Interviewer: The target is a transcriptional regulator of the TetR family, from Actinomycetes, and the sequence may be only one domain of it. The binder is a minibinder of 69 residues. What does the site look like?
Target sequence: MESGVDAPVREIAARAGVGMGTVYRHFPTRADLVVAVFRHQVEECAEAGPRLLADTDSPLSALRRWIDLFVDFLVTKHGLAHSVQPESSGFSALHTFFLDRLLPVAGELLDAAVEAGEVRTGIQPYELMRGIGNLCIASDEDPRYDPRRLIGLLLEGIRQPQAS
Starting binder: PTVEELKEAMRNAKNPEELMDALERLLYFRLEKAEEEHGDDEGLEEKIEEIIKETFDLLLEVFRRIRRQ

A model of the two together, with the target as the first chain:
Amino acid sequence: MESGVDAPVREIAARAGVGMGTVYRHFPTRADLVVAVFRHQVEECAEAGPRLLADTDSPLSALRRWIDLFVDFLVTKHGLAHSVQPESSGFSALHTFFLDRLLPVAGELLDAAVEAGEVRTGIQPYELMRGIGNLCIASDEDPRYDPRRLIGLLLEGIRQPQAS
Amino acid sequence: PTVEELKEAMRNAKNPEELMDALERLLYFRLEKAEEEHGDDEGLEEKIEEIIKETFDLLLEVFRRIRRQ
Repeated sequence: MESGVDAPVREIAARAGVGMGTVYRHFPTRADLVVAVFRHQVEECAEAGPRLLADTDSPLSALRRWIDLFVDFLVTKHGLAHSVQPESSGFSALHTFFLDRLLPVAGELLDAAVEAGEVRTGIQPYELMRGIGNLCIASDEDPRYDPRRLIGLLLEGIRQPQAS
Repeated sequence: PTVEELKEAMRNAKNPEELMDALERLLYFRLEKAEEEHGDDEGLEEKIEEIIKETFDLLLEVFRRIRRQ
């Protein structure tokens, strides 16, 4: 029984008229490709945090823009995961990876916004990210539901009332 | 097919399945071409990484534009 090889990848290579060696070596299955795309996006999101913070007079503005990137990642993950079987072991490792990589960035942005007087104290990075993630669940399946509007309300709710 | 023709196919994808199919075609073409041009060159691995990064960036750009509109 053939295992670890994605038949669609082989078929695509044959249609393109090229060999299978290089793609297969790096991406044995379509699930591996999808996970690689997600890891790439997580790294871009993580690297954007410090750059956004450095480019602004308002850490809250940087946090809001960073959260847009985080939401983009969540939407991409959900949208592309439908193209493969969901039980891939790479997907469970991805959850740990993005938390380890993104939590410190969210914490840095949140701390800066608190220090600037823009955001109330006591908001933990994990609870904020978890709440945003929950708001994004299945958002692409119902056109009546726009999670970005609710996320905007959430971000207004964490503001320090005296900073406006 | 040219690299630009394969990129255009990716931009024209209408759903995630088509987008992933186009990604695979473009990625496969560019990686195999780089292997043919570099052979066992010490620079091949670095070129492969560059191609992967560039191709994933295009996929995400296309996906974000479609999903945000």

Designer: It is mostly helical. The target's Phe27, Leu33, Val34, Val37 and Leu80 offer greasy surface, Thr22, His26, His40 and Thr76 are more polar, and Arg30, Glu44 and Asp72 carry charge. The binder's second and third helices lie against it. The structures are modelled, and each effect on binding is a computed score, not a laboratory result.

Interviewer: Round one pairs E32D with F56E. What do the old residues do?

Designer: Glu32, on helix 2, touches the target's Val18 and hydrogen-bonds to Thr22, including its backbone. Phe56, on helix 3, lies against the target's Phe27, Leu33, Ala36, Val37 and His40. The double variant is expected to be a much weaker binder, so the parent stays. The model finds no placement it trusts, so there are no new contacts to read. A likely reason is that Glu56 puts a charge where the surface is largely nonpolar, though E32D may contribute.

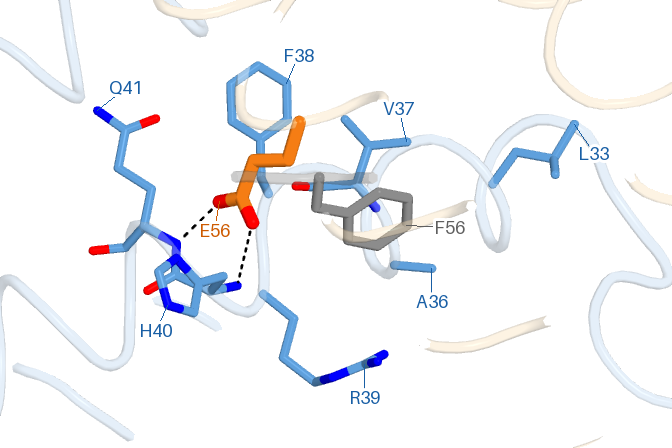
F56E, with the old side chain in gray, the new one in orange and target residues including Leu33, Ala36, Val37 and His40 in blue. Only one of the repeated predictions is pictured each time, with dashes for its possible hydrogen bonds; a bond that most other predictions lack is treated as absent in the text.

Interviewer: Next, on the same parent, come L27F and E32A. What changes on helix 2?

Designer: Leu27 touches the target's Phe27, and Glu32 has the Thr22 hydrogen bonds just described. With both substitutions, the design is predicted to bind less well, and it is dropped. The new Phe27 of the binder reaches the target's Phe27 and Leu33, but Ala32 keeps only Val18. Losing the hydrogen bonds to Thr22 probably costs something, but the pair can't be separated.

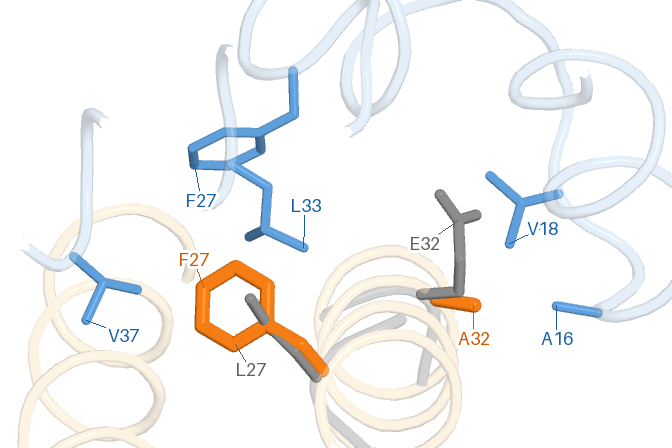
L27F and E32A, with the old binder laid onto the new pose, near the target's Val18, Phe27 and Leu33.

Interviewer: Round three combines E24M on helix 2 with L60P on helix 3. What is being replaced?

Designer: Glu24 forms a salt bridge with the target's Arg30 and touches Ile12 and Leu33. Leu60 lies against the target's Val37 and Gln41. This one is also expected to be a weaker binder, and the parent holds. Met24 gains Val9 and still touches Arg30, but without a charge to pair with it, while Pro60 has no lasting contact. Proline also tends to disrupt helices, so either substitution could be to blame.

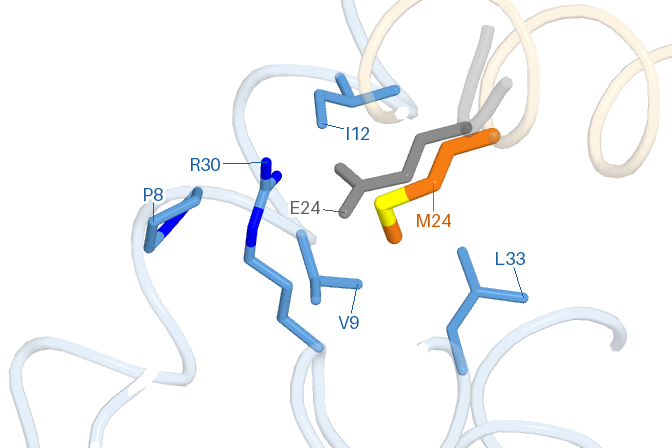
E24M, beside the target's Val9, Ile12, Arg30 and Leu33.

Interviewer: Then K53L and F56Q, both on helix 3. What do Lys53 and Phe56 contribute?

Designer: Lys53 rests on the target's His40, and Phe56 fills the greasy patch from Phe27 to His40. The model expects a much weaker binder, so neither substitution is kept. Leu53 still meets His40. Gln56 hydrogen-bonds to the backbone of the target's Val37 and touches His40 and Gln41, but loses Phe27, Leu33 and Ala36. A polar side chain is probably a poor substitute for an aromatic ring on this nonpolar patch.

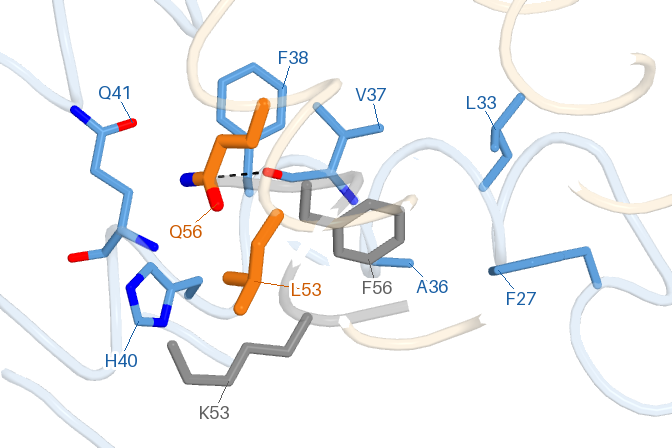
K53L and F56Q, near the target's Phe27, Leu33, Val37 and His40.

Interviewer: R25K and L31E go back to helix 2. What are those positions doing?

Designer: Arg25 touches the target's Ile12 but sits close to Arg15, a like charge. Leu31 touches the target's Thr22. The predicted loss is large, and the parent is unchanged. Again the model settles on no reliable placement. R25K keeps the positive charge, so the new negative charge at 31 is the more drastic change, though that is only an inference.

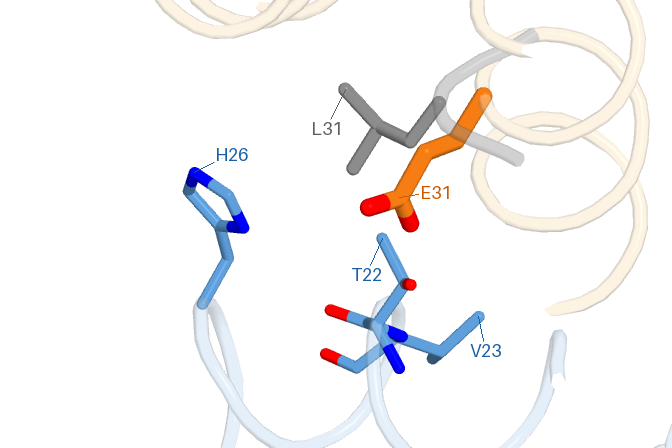
L31E, near the target's Thr22, Val23 and His26.

Interviewer: How about L60R with R67L, further along helix 3?

Designer: Leu60 touches the target's Val37 and Gln41, while Arg67 forms a salt bridge with Asp140. Swapping both is expected to give a far weaker binder, and the parent stays put. The whole pose shifts. Arg60 finds no steady partner, and Leu67 touches Val75 but can't pair with Asp140. The likely costs are a greasy contact at 60 and a charge pair at 67, in unknown proportion.

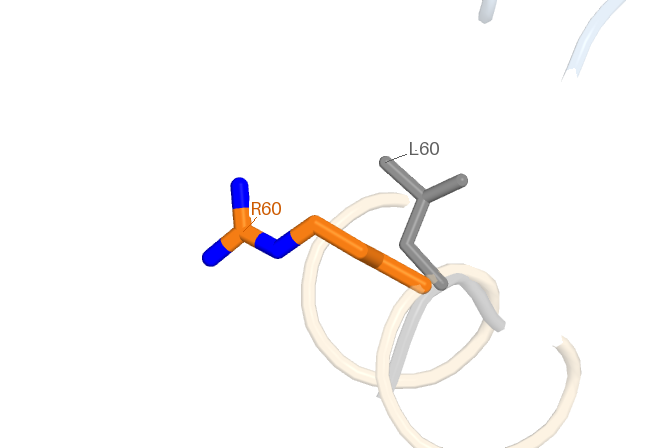
L60R, with the old binder laid onto the new pose and no target residue close enough to be drawn.

Interviewer: L23E and L31A replace two leucines on helix 2. What do those leucines touch?

Designer: Leu23 lies on the target's Leu33, and Leu31 on Thr22. By the prediction, binding drops sharply, so both leucines remain. The pose shifts here too: Glu23 only grazes Leu33, Ala31 reaches nothing steadily, and the salt bridge between the binder's Glu17 and the target's Arg30 disappears. A charge facing Leu33 and a side chain cut short at 31 both look unfavorable.

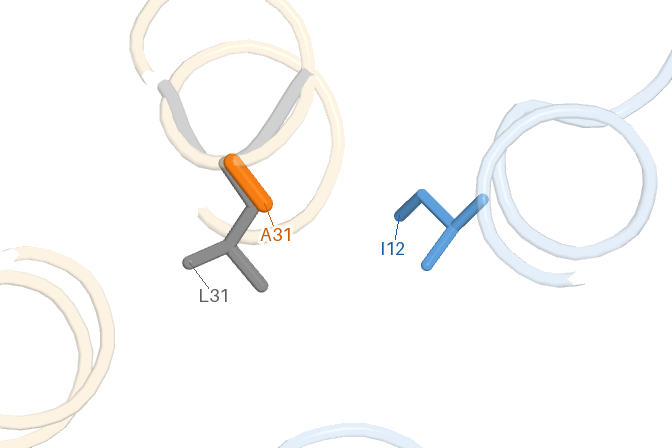
L31A, with the old binder laid onto the new pose, near the target's Ile12.

Interviewer: Round eight tries L60A and F63M. What does Phe63 do?

Designer: It sits against the target's Val75, Thr76 and Leu80, one turn along from Leu60 and its Val37 and Gln41 contacts. The pair is predicted to be a weaker binder, and the parent carries on. Ala60 just brushes Gln41, and Met63 keeps only Thr76. The smaller side chain at 60 probably gives up useful surface, but this round alone can't clear F63M.

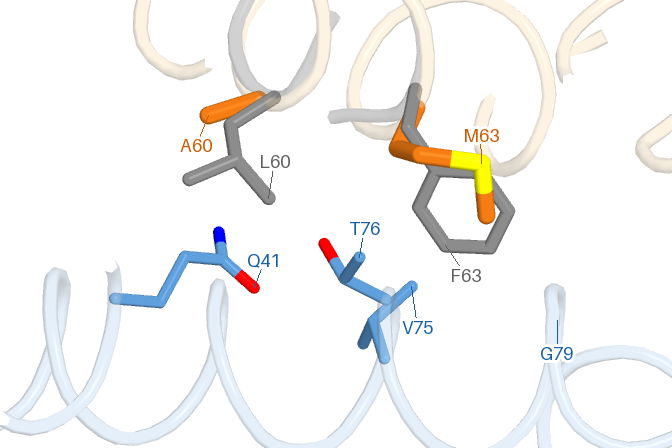
L60A and F63M, with the old binder laid onto the new pose, near the target's Gln41, Val75 and Thr76.

Interviewer: And M20S with R68D?

Designer: Met20, on helix 2, covers the target's Arg30, Leu33, Val34 and Leu80. Arg68, on helix 3, has no steady contact. This variant is expected to bind much more weakly, and it goes no further. The model has no placement it trusts. Serine is small and polar, so it probably can't cover the surface that Met20 does. R68D is untested alone at this point.

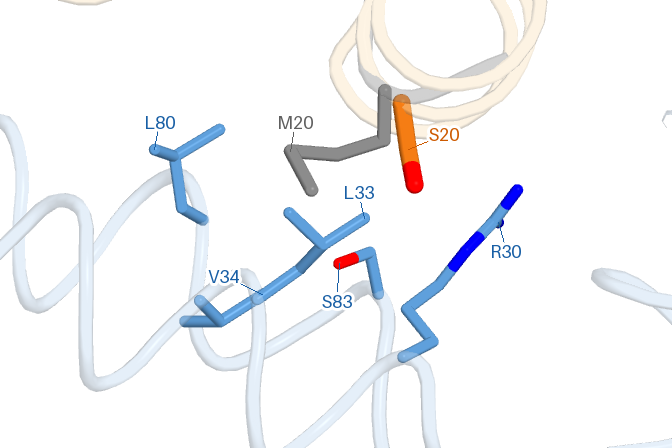
M20S, with the variant laid onto the earlier design's pose, near the target's Arg30, Leu33, Val34 and Leu80.

Interviewer: F63M returns, now with R64K. What is at stake?

Designer: Phe63 has its contacts with Val75, Thr76 and Leu80, and Arg64 lightly meets the target's Gln41 and Asp72. The prediction is essentially level with the parent, which is therefore kept. Met63 holds Thr76 and Leu80, and Lys64 stays near Asp72 with its positive charge. Since F63M is tolerated here, L60A looks like the likelier problem in round eight.

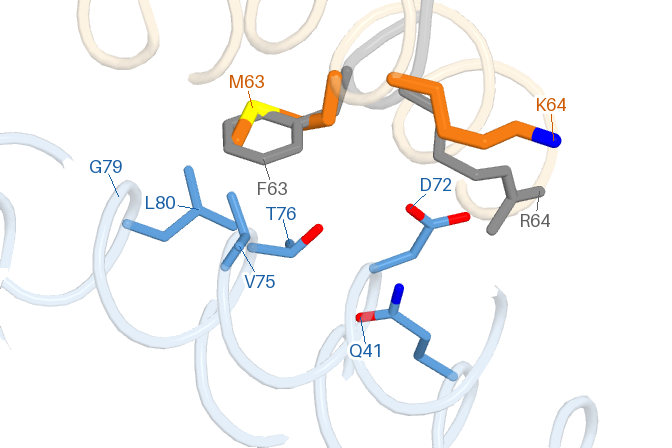
F63M and R64K, near the target's Asp72, Val75, Thr76 and Leu80.

Interviewer: R68D also comes back, this time with L31I. What happens?

Designer: Leu31 starts on the target's Thr22, and Arg68 starts with no steady contact. The variant is expected to bind about as well as the parent, so nothing is carried forward. Neither Ile31 nor Asp68 holds a steady contact, though the binder's Lys53 gains a salt bridge with the target's Glu44. Isoleucine is still greasy and similar in size to leucine. As R68D does no visible harm here, suspicion in round nine falls on M20S.

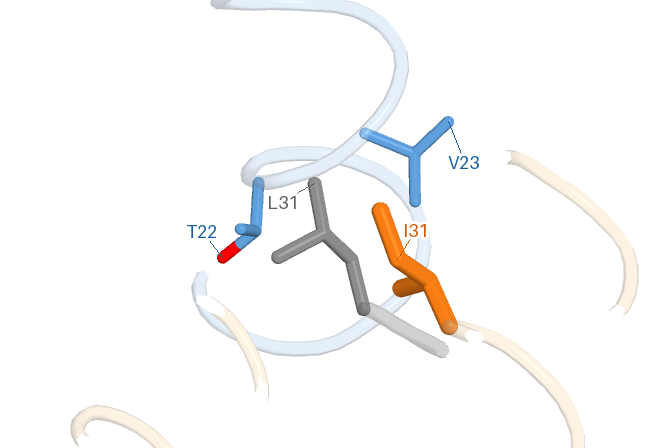
L31I, near the target's Thr22 and Val23.

Interviewer: E24G and L27V are next, both on helix 2. What might they disturb?

Designer: Glu24 has its salt bridge with Arg30 and its contacts with Ile12 and Leu33, and Leu27 touches the target's Phe27. The pair is predicted to be a far weaker binder, and the parent survives. No placement is reliable. Glycine has no side chain to offer and loosens helices, while valine is smaller than leucine. Both may matter.

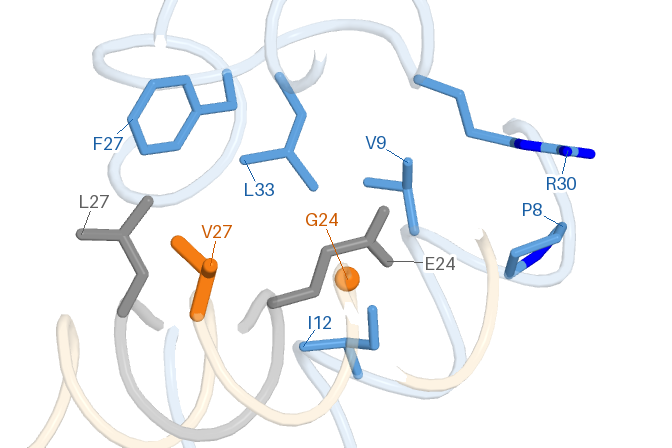
E24G and L27V, near the target's Ile12, Phe27, Arg30 and Leu33.

Interviewer: Now Y28Q on helix 2 and E46R at helix 3. What do the old side chains reach?

Designer: Tyr28 touches the target's Ala13, Met20 and Val23, and Glu46 touches nothing steadily. Together the substitutions are expected to make a stronger binder, and this design becomes the parent. Gln28 keeps Met20 and Val23 but gives up Ala13, and Arg46 is as free of contacts as Glu46 was. The contacts don't explain the gain, and the two can't be told apart.

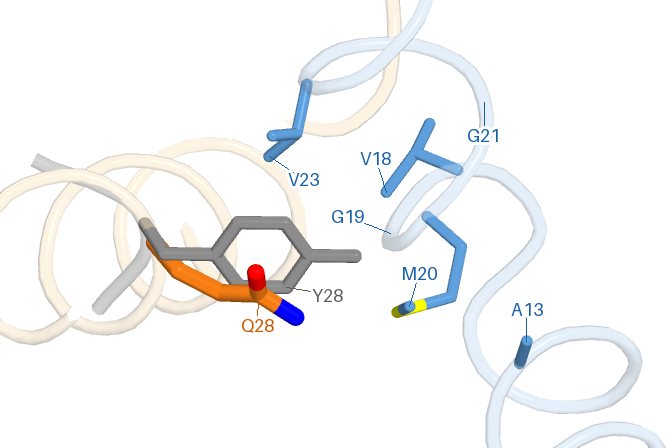
Y28Q, near the target's Ala13, Met20 and Val23.

Interviewer: On that new parent, L31F goes in with I48L. What are the starting contacts?

Designer: Leu31 now touches the target's Val23, and Ile48, on helix 3, lightly meets His26. The computed binding is about the same, so the parent is retained. Phe31 reaches Thr22, Val23 and His26, yet Leu48 makes the same slight contact as before. The broader reach at 31 brings no predicted gain, and the contacts don't say why.

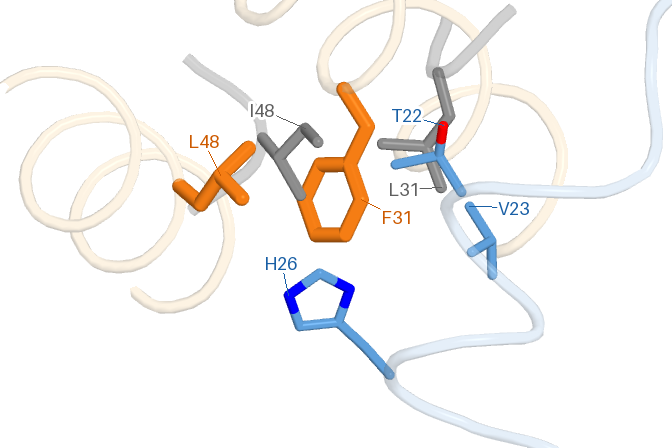
L31F and I48L, near the target's Thr22, Val23 and His26.

Interviewer: The same L31F is then paired with I48Y. Does the partner matter?

Designer: The old residues are the same: Leu31 on Val23, and Ile48 lightly on His26. This version is predicted to be a stronger binder and takes over as the parent. Phe31 makes the same contacts as in the previous round, while Tyr48 settles against the target's Thr22 and His26. With L31F common to both rounds, the difference points to tyrosine at 48, probably because its larger aromatic side chain covers more of the target.

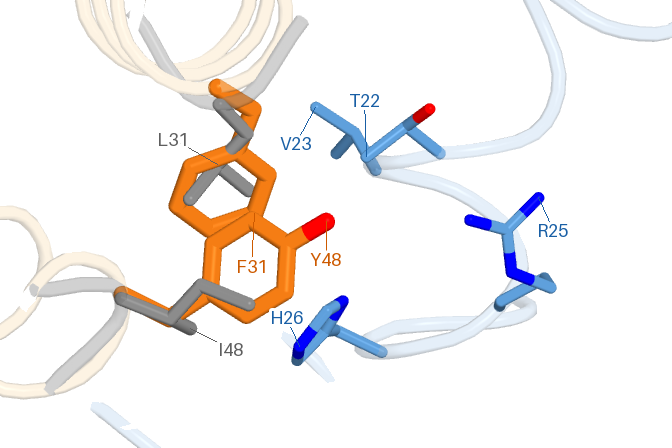
L31F and I48Y, near the target's Thr22, Val23 and His26.

Interviewer: From there, M20L and F63Y. What do Met20 and Phe63 hold?

Designer: Met20 covers the target's Arg30, Leu33, Val34 and Leu80, and Phe63 covers Val75, Thr76, Gly79 and Leu80. Another improvement is predicted, and both substitutions enter the parent. Leu20 keeps Arg30 and Val34, and Tyr63 keeps all but Val75. Nearby, the binder's Arg67 trades Asp140 for a salt bridge with Asp72 and a hydrogen bond to Thr76. That new charge pair may help, but neither substitution can claim the gain alone.

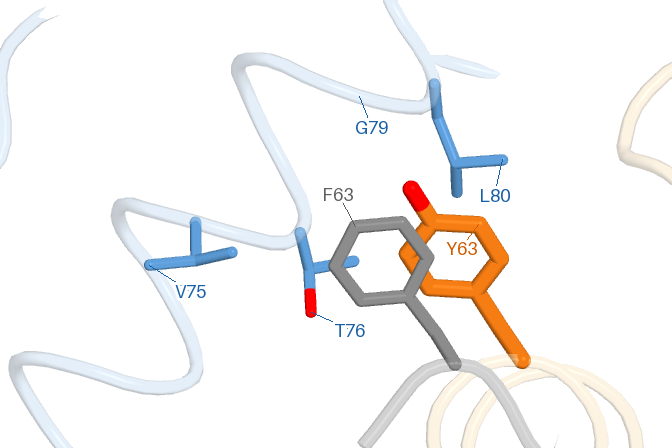
F63Y, near the target's Val75, Thr76, Gly79 and Leu80.

Interviewer: E17L and L59I test both helices. What do they replace?

Designer: Glu17, on helix 2, pairs with the target's Arg30, and Leu59, on helix 3, touches Val37. The result is expected to be a weaker binder, so the parent stands. Leu17 only skims Arg30 and Ser83, while Ile59 keeps Val37. The lost salt bridge is the likelier cause, though the binder's Ile52 also loses the target's Phe27.

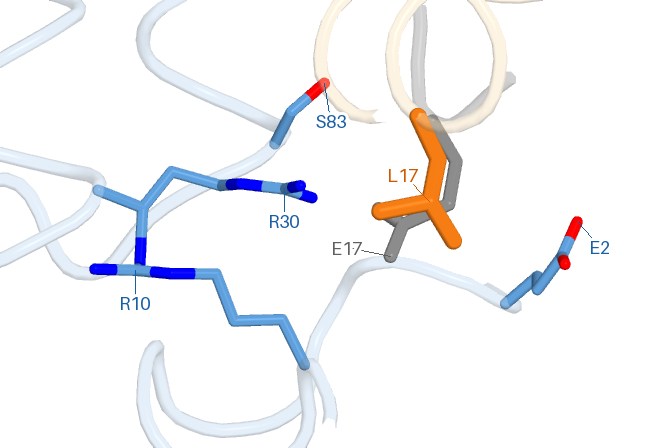
E17L, near the target's Arg30 and Ser83.

Interviewer: F56L comes with D57V. What does Asp57 add beside Phe56?

Designer: Asp57 hydrogen-bonds to the target's His40, despite sitting near the like charge of Glu44. Phe56 still spans Phe27 to His40. Predicted binding falls a long way, and the pair is rejected. Leu56 keeps Ala36, Val37 and His40 but loses Phe27 and Leu33, and Val57 scarcely meets His40. Leucine is greasy but smaller than phenylalanine, and valine can't replace the hydrogen bond, so both may count.

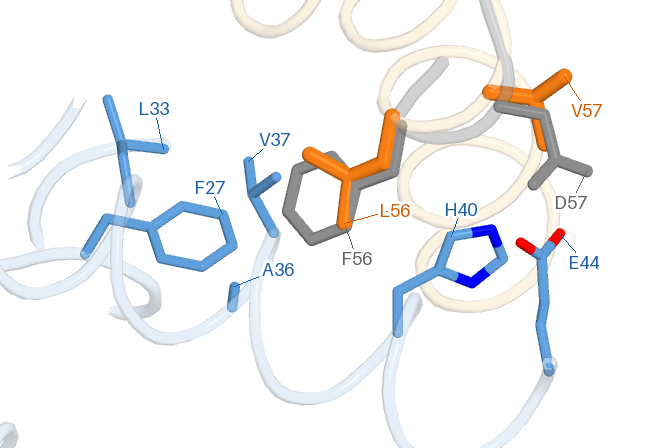
F56L and D57V, near the target's Phe27, Leu33, Val37, His40 and Glu44.

Interviewer: And E24I with K53Y?

Designer: Glu24 pairs with the target's Arg30 and touches Leu33, while Lys53 touches His40 and pairs with Glu44. This variant is predicted to bind less well, and the parent is kept. Ile24 holds Leu33 and Tyr53 holds His40, but both salt bridges go, as does Glu17's with Arg30. Losing charge pairs is the plausible reason, with the blame shared.

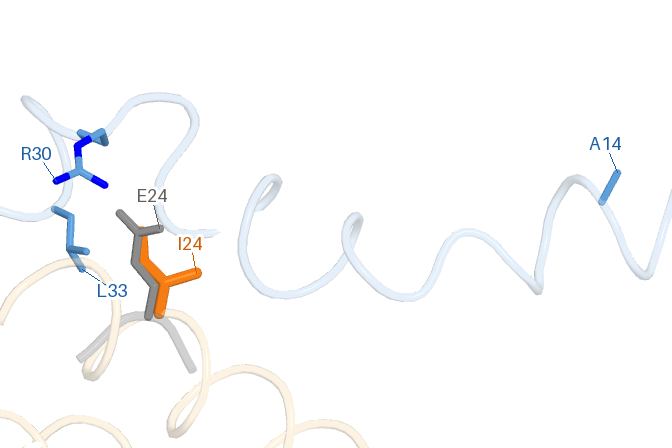
E24I, near the target's Arg30 and Leu33.

Interviewer: Which design finishes on top?

Designer: The one from the round with M20L and F63Y, which also carries Y28Q, E46R, L31F and I48Y. It is predicted to be a much stronger binder than the starting design, and its modelled interface is confident.
Final binder: PTVEELKEAMRNAKNPEELLDALERLLQFRFEKAEEEHGDDEGLERKYEEIIKETFDLLLEVYRRIRRQ

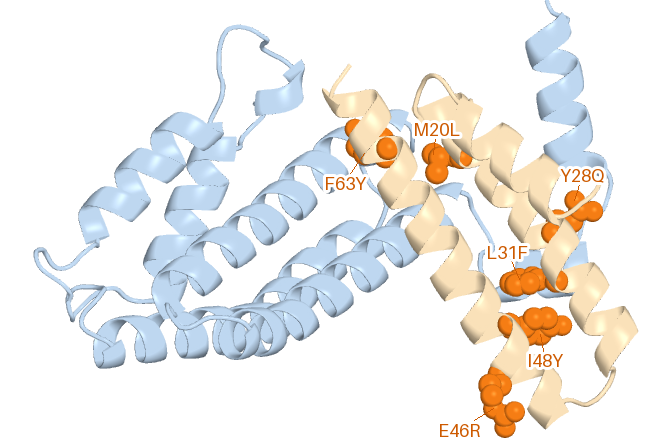
The whole final complex, with the target in pale blue, the binder in pale orange and the side chains that differ from the start as orange spheres.

Interviewer: So what does this target want from a binder?

Designer: The predictions favor a greasy core with charges placed around it. At binder position 56, phenylalanine suits the patch from the target's Phe27 to His40: glutamate, glutamine and leucine all come out much weaker, though always with a partner substitution. Position 60 favors leucine over proline, arginine or alanine, with the same caveat. Position 20 wants a sizable greasy side chain, methionine or leucine, rather than serine.

Position 31 tolerates leucine, isoleucine or phenylalanine, while the pairs with glutamate or alanine there do badly. Tyrosine at 48 is the best-supported gain, meeting Thr22 and His26. Position 63 accepts phenylalanine, methionine or tyrosine.

For charge, the predictions favor acids at 17 and 24 facing the target's Arg30, and a base at 67 facing Asp72. Lysine at 53, near Glu44, and aspartate at 57, near His40, also look worth keeping, on thinner evidence. What to avoid is a charge or a small polar group against the greasy patch, or a greasy side chain where a salt bridge stood. The gain with Y28Q and E46R remains unexplained, so it offers no general rule.